# Reading a nanobody interface, side chain by side chain

The target is a bacterial YCII-related domain-containing protein.

Target sequence: MKRFLATYMGSPNSSKKAEWDKLPEEQRKSLEKAGMEAWQKWGQEHHKAIVDMGAPIGKTKLANKDGISNSHNMITAFTVVEAESHEAAAKMFVNHPHFTIFPGESVEIMECLPMPTQK

Starting nanobody, numbered sequentially like the target: QVQLQESGGGSVQAGGSLRLSCVASGSVTYIVDADWYRQAPGKQRELVAGIRFFGRKDYGDFVKGRFTISRDNAKNTVYLQMDSLKPEDTAVYYCAASLLLGGLKFGDYWGHGTQVTVSS

Co-folded model of the target and the binder:
Amino acid sequence: MKRFLATYMGSPNSSKKAEWDKLPEEQRKSLEKAGMEAWQKWGQEHHKAIVDMGAPIGKTKLANKDGISNSHNMITAFTVVEAESHEAAAKMFVNHPHFTIFPGESVEIMECLPMPTQK
Amino acid sequence: QVQLQESGGGSVQAGGSLRLSCVASGSVTYIVDADWYRQAPGKQRELVAGIRFFGRKDYGDFVKGRFTISRDNAKNTVYLQMDSLKPEDTAVYYCAASLLLGGLKFGDYWGHGTQVTVSS
Repeated sequence: MKRFLATYMGSPNSSKKAEWDKLPEEQRKSLEKAGMEAWQKWGQEHHKAIVDMGAPIGKTKLANKDGISNSHNMITAFTVVEAESHEAAAKMFVNHPHFTIFPGESVEIMECLPMPTQK
Repeated sequence: QVQLQESGGGSVQAGGSLRLSCVASGSVTYIVDADWYRQAPGKQRELVAGIRFFGRKDYGDFVKGRFTISRDNAKNTVYLQMDSLKPEDTAVYYCAASLLLGGLKFGDYWGHGTQVTVSS
């Protein structure tokens, strides 16, 4: 089994987010509840393959040669899964509620490569 | 305004059972993760049971097999079924949870605790 990092991608400037923000509060709450229920069901269906269920991602700090500053990226949350192949890992996220119910854009799935030999 | 409230504590004889409830109230859309902790006089607070968003359940080594954590998403409630109670289980039991609040905001909350007393 190989490990894969899944990143839940989204933009605060997308048209999906803009339409979501226009929803009446009651409709938005109903969609939030439905989205959480669907996401929970997704996780329960895949529980054997989930290594780390992940978390929402907060604000970004950038550390580089010039020190520390504030930054942005498009990652809103993550999950770590196991699968036999990259394709098998990606198939787990077809129709995922992140982009079918919540105003997310996509999920990007990348293999976590083995650490280079330290010895 | 957002609150976790425990109930179901009380006094019971050794070998008895109790069911604790933890209700999330206020502007709460969903319980994400939840845990039960306990603290006896003179002891540190310790994990009793936890339930993760995807359904994984974890128990403190001392309580596995006797206690069962569960949840009811429709009622925004988490339960702790405690069976085969022992005097050593006497403590204040606390609910802790990560909650989704409206507007895609998350927060961590603690309840006020409920006393469980087990007599020999």

All structures and binding outcomes here come from computation, and none has been measured.

## The CDR3 glycines and the CDR1 loop

What does G102T/G103S do to the nanobody's CDR3? G102 only grazes target E32, while G103 makes a backbone hydrogen bond to it. The ranking is essentially unchanged, so the starting design remains the parent sequence, the best design so far. S103 keeps the bond, which needs no particular side chain, and T102 merely brushes target E25 and E32.

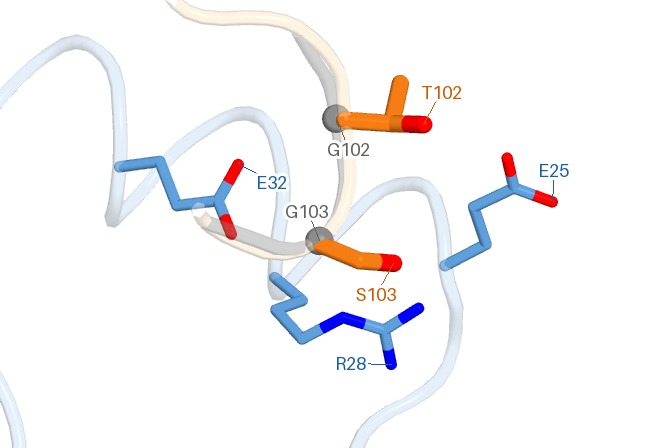
G102T/G103S near target E25, R28 and E32, with old side chains in gray, new ones in orange and target residues in blue. Here and below, any dashes link polar atoms that lie close in one sampled model; the text goes by what most predictions agree on, which may be fewer bonds.

How does T29V/S98F fare? In CDR1, T29 rests against target E32 and K33, whereas S98 in CDR3 has no steady partner. This variant ranks higher and becomes the parent sequence. V29 adds target K29 to its contacts, F98 settles on target P56, and binder L104 picks up target P103. Aromatic rings stack well on proline, although either replacement could be responsible.

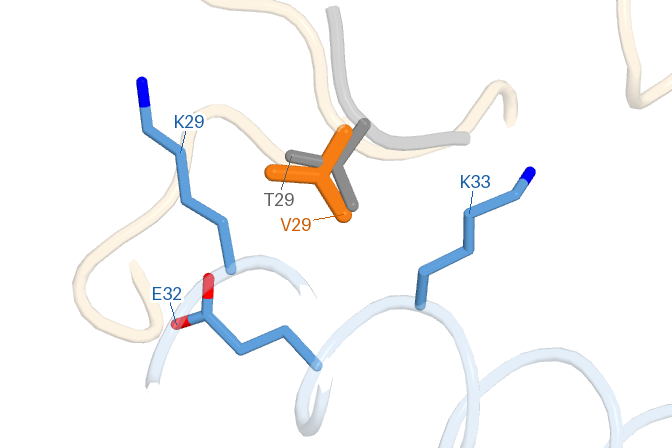
T29V beside target K29, E32 and K33.

## CDR1 and CDR2 along the target helix

What happens with S27K/F53W? Binder S27 skims target K29, while F53 in CDR2 packs against target M36, W39, Q40 and M53 and makes a backbone hydrogen bond to Q40. Predicted affinity falls sharply, and no reliable pose emerges. Tryptophan may be too bulky here, or the new lysine may repel target K29.

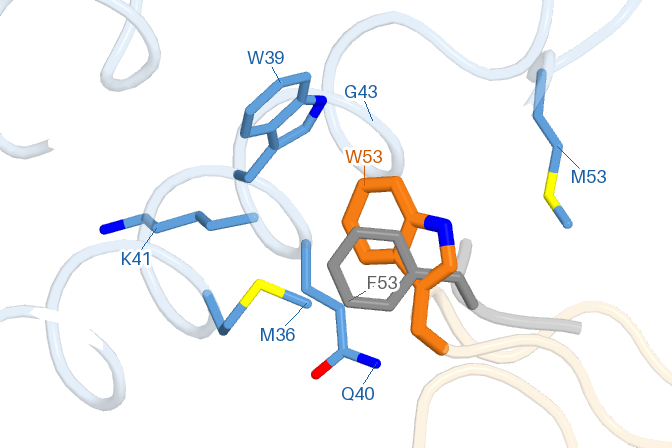
S27K/F53W overlaid on the parent pose, showing position 53 near target M36, W39, Q40 and M53.

And S27Q/Y30I? Alongside the marginal S27, this replaces Y30, which lies across target M36, E37 and Q40 and hydrogen-bonds to Q40. The variant ranks lower. Q27 remains peripheral, and I30 keeps only M36. Binder V29 gains a backbone hydrogen bond to target K33, but binder L104 loses target P103. Tyrosine's reach and hydrogen bonding are probably what is missed.

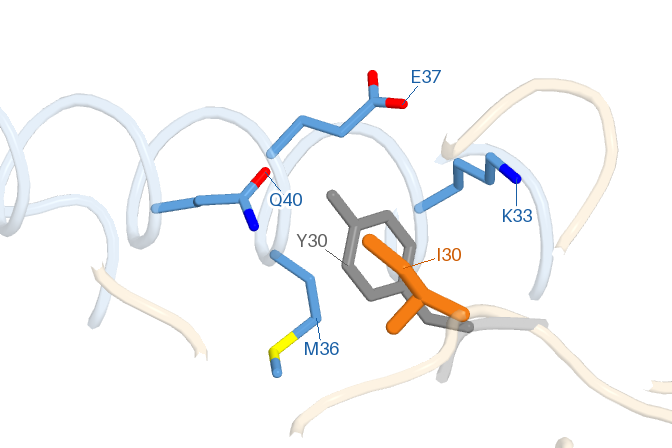
Y30I beside target K33, M36, E37 and Q40.

What does F53K do alone? It puts a flexible, charged chain where the ring meets target M36, W39, Q40 and M53. The result is a large predicted loss, with no dependable pose. These largely nonpolar surroundings probably offer little compensation for burying a charge.

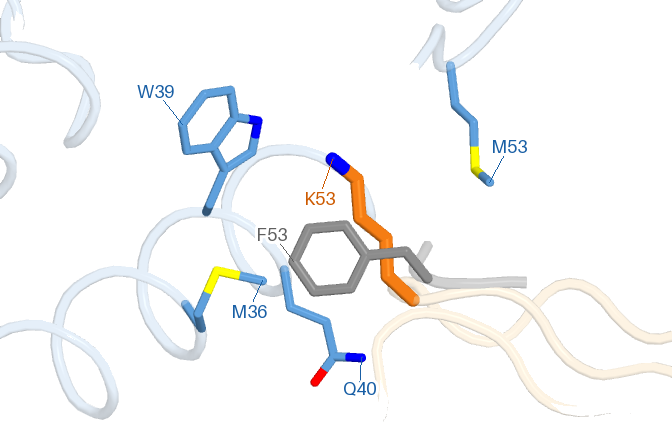
F53K overlaid on the parent pose, among target M36, W39, Q40 and M53.

Does D33N matter? Binder D33, in CDR1, makes only glancing contact with target M53. The variant outperforms in silico and takes over as the parent sequence. N33 touches M53 just as lightly, so contacts do not explain the gain. Removing a charge near a nonpolar patch while preserving shape is one possibility.

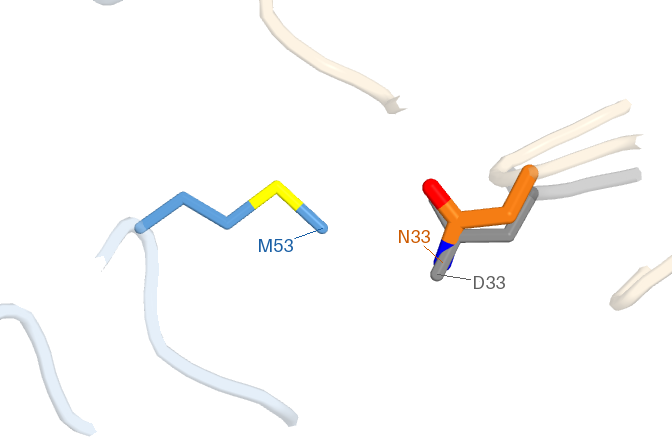
D33N next to target M53.

What about Y30K/F54Y? Binder Y30 spans target M36, E37 and Q40, and F54 nestles among target W39, Q40, W42, G43, I50 and M53. This variant ranks far lower and cannot be placed with confidence. Lysine gives up an aromatic face, while the added hydroxyl at 54 may crowd a snug, greasy site; either could be the cause.

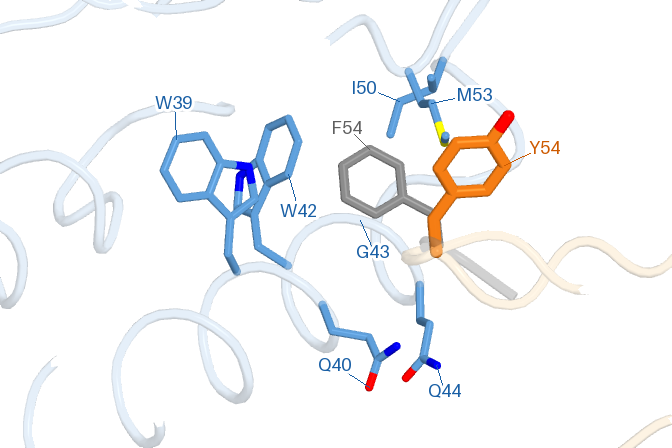
Y30K/F54Y overlaid on the parent pose, showing position 54 near target W39, W42, I50 and M53.

## CDR3 around target P56 and E32

How does N33W/F106E compare? Binder N33 grazes target M53, and F106 leans on target P56. Predicted affinity drops steeply. W33 finds no lasting contact, E106 hardly reaches P56, and binder Y30 stops packing against target Q40. A carboxylate is probably a poor substitute for a ring against proline, though the tryptophan may contribute.

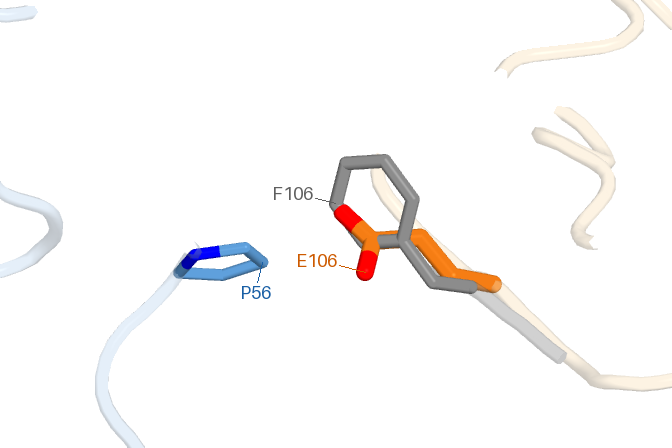
F106E beside target P56.

Where does N33D/G103P lead? It restores aspartate at the binder's light contact with target M53 and replaces the glycine whose backbone bonds to target E32. The variant underperforms badly in silico. D33 has no steady contact, and P103 packs against target R28 and E32, but the backbone bonds to E32 from both 103 and 104 disappear. Binder R52 loses target M53 and F98 loses P56, despite new CDR1 contacts with target K29 and K33. Proline lacks a backbone NH and may distort the loop, while N33D undoes an earlier gain.

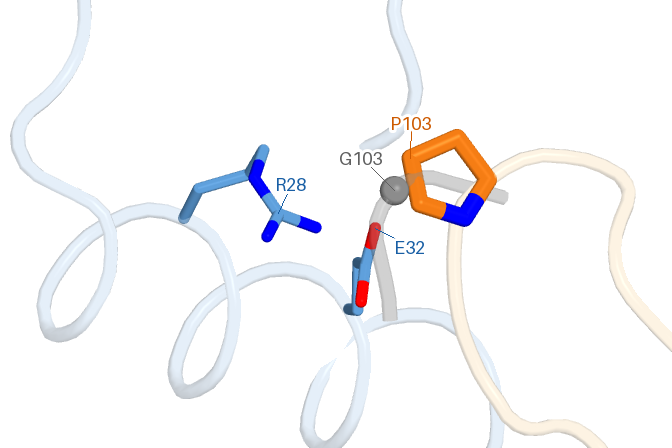
G103P near target R28 and E32.

What comes of L100G/G103S? Binder L100 covers target M36, and G103 supplies a backbone bond to target E32. A large predicted loss follows, leaving the pose uncertain. Since S103 was tolerated alongside T102, suspicion falls on L100G, which removes nonpolar packing and may loosen the loop.

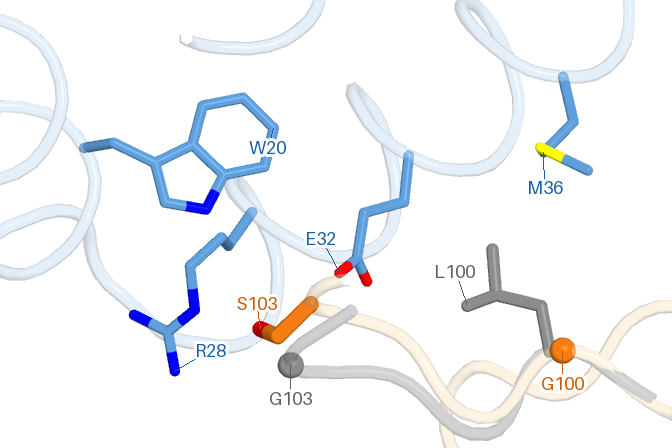
L100G/G103S overlaid on the parent pose, near target W20, R28, E32 and M36.

## The aromatic residues of CDR2 and CDR3

What difference does F53Y make? It adds just a hydroxyl to the ring lying against target M36, W39, Q40 and M53. The variant ranks far lower, without a convincing pose. Aromatic character is evidently insufficient: the site may lack room or a hydrogen-bonding partner for that hydroxyl.

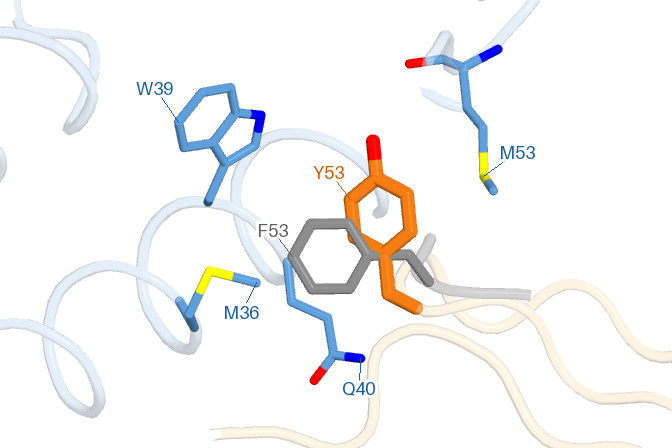
F53Y overlaid on the parent pose, among target M36, W39, Q40 and M53.

How about F98I/F106G? Both of these binder rings contact target P56. Predicted affinity falls a long way, and the nanobody adopts a different pose. There, I98 still packs on P56, while G106 only brushes target P56 and T76. The two rings together may help set the binding orientation.

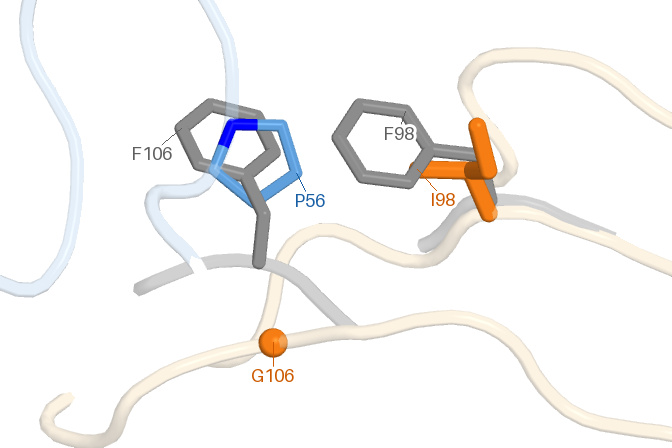
F98I/F106G near target P56, with the parent binder overlaid on the variant's pose.

What does pairing F53Y/F54L do? The two phenylalanines share target W39, Q40 and M53, with F54 also reaching W42, G43 and I50. The pair underperforms heavily in silico and yields no trustworthy pose. F53Y alone already causes a large predicted loss, so this says little about leucine at 54.

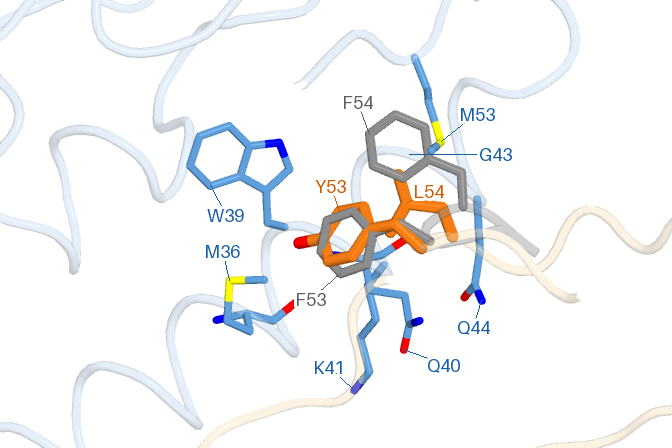
F53Y/F54L overlaid on the parent pose, near target M36, W39, Q40, G43 and M53.

And F98I by itself? This exchanges one ring on target P56 for a branched aliphatic side chain. The predicted loss is large. I98 makes no steady target contact, suggesting that reach and a flat face matter more than hydrophobicity alone. The missing contact may not be the whole story, since the original serine also lacked it.

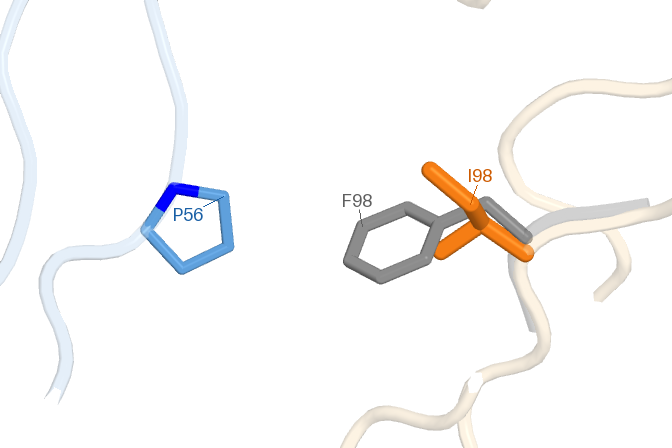
F98I beside target P56.

## The middle of the interface and its flanks

What follows from L100F/G102T? Binder L100 touches target M36, and G102 lies at the fringe of target E32. Predicted affinity rises, making this the new parent sequence. F100 spans target E32, M36 and F102, while T102 packs against target K29. Binder V29 gives up K29, and Y30 gains target K33. The larger ring plausibly fills space that leucine left open, but neither replacement is tested alone.

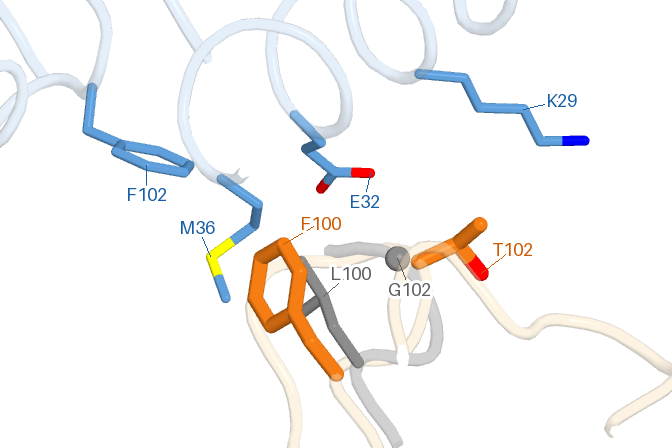
L100F/G102T among target K29, E32, M36 and F102.

How does F53L/F100R perform? Both binder rings touch target M36, with F53 also meeting target W39, Q40 and M53, and F100 meeting target E32 and F102. The variant ranks far lower, and its placement is unresolved. Leucine may underfill the CDR2 site, and arginine may suit its nonpolar neighbors poorly despite the nearby glutamate.

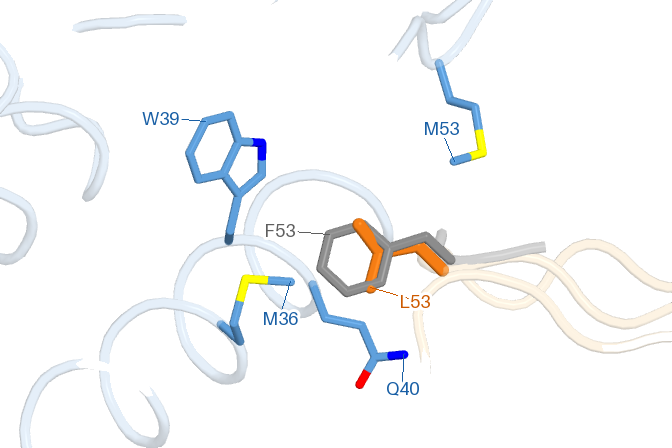
F53L/F100R overlaid on the parent pose, showing position 53 near target M36, W39, Q40 and M53.

What is the effect of F98I/L104P? Binder F98 sits on target P56, while L104 packs against target W20, E32, F102 and P103 and bonds to E32 through its backbone. Predicted affinity falls markedly. I98 has no stable partner, and P104 only grazes E32. Binder T102 gains a hydrogen bond to E32, but Y30 loses target K33. Proline sacrifices both packing and a backbone donor, yet F98I is costly even alone, so proline's share is unclear.

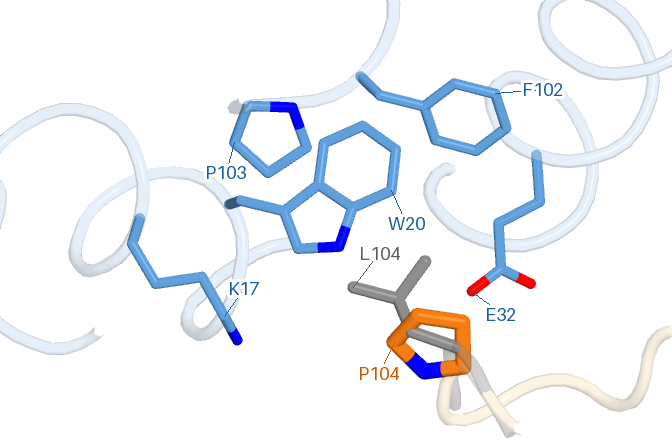
L104P near target K17, W20, E32, F102 and P103.

What happens with F106D alone? It replaces a ring on target P56 with a short, charged side chain. The outcome is a large predicted loss, with no credible pose. Together with the glutamate and glycine variants, this suggests that the position needs a substantial nonpolar surface.

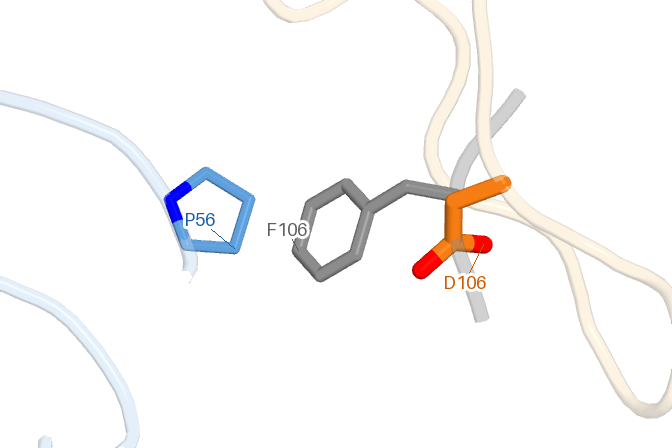
F106D overlaid on the parent pose, beside target P56.

## The whole interface

The best design overall carries T29V/D33N/S98F/L100F/G102T. It ranks far higher than the starting nanobody, and its interface is predicted with confidence.

Final sequence: QVQLQESGGGSVQAGGSLRLSCVASGSVVYIVNADWYRQAPGKQRELVAGIRFFGRKDYGDFVKGRFTISRDNAKNTVYLQMDSLKPEDTAVYYCAAFLFLTGLKFGDYWGHGTQVTVSS

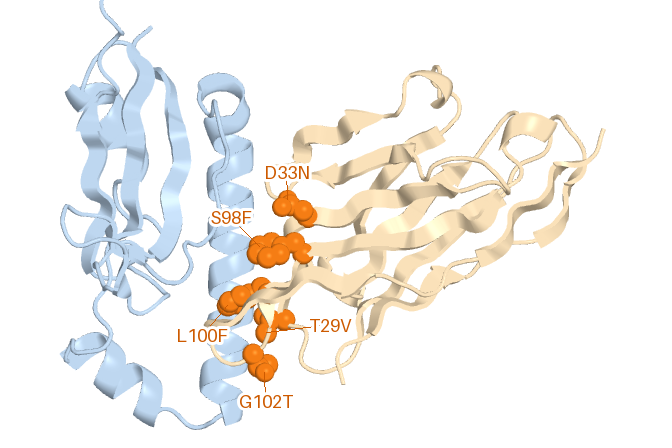
The final complex, with the target in pale blue, the binder in pale orange and side chains that differ from the start as orange spheres.

The predictions favor a binder that covers this target's nonpolar patches with well-fitted rings. In CDR2, they favor phenylalanine at 53 and 54, around target W39, Q40 and M53. The evidence is strongest at 53, where lysine and even tyrosine each bring a large predicted loss; 54 is only changed alongside other positions. In CDR3, they favor F98 and F106 against target P56, with F100 and L104 against target F102 and its neighbors.

Around those patches, the favored design keeps hydrogen bonds from binder Y30 and framework N73 to target Q40, and from the binder backbone at 103 and 104 to target E32. It has compact V29 and T102 at the edge, and neutral asparagine rather than aspartate at 33. The predictions argue against putting charges in place of the contacting rings, shrinking those rings, or introducing proline where the CDR3 backbone meets E32.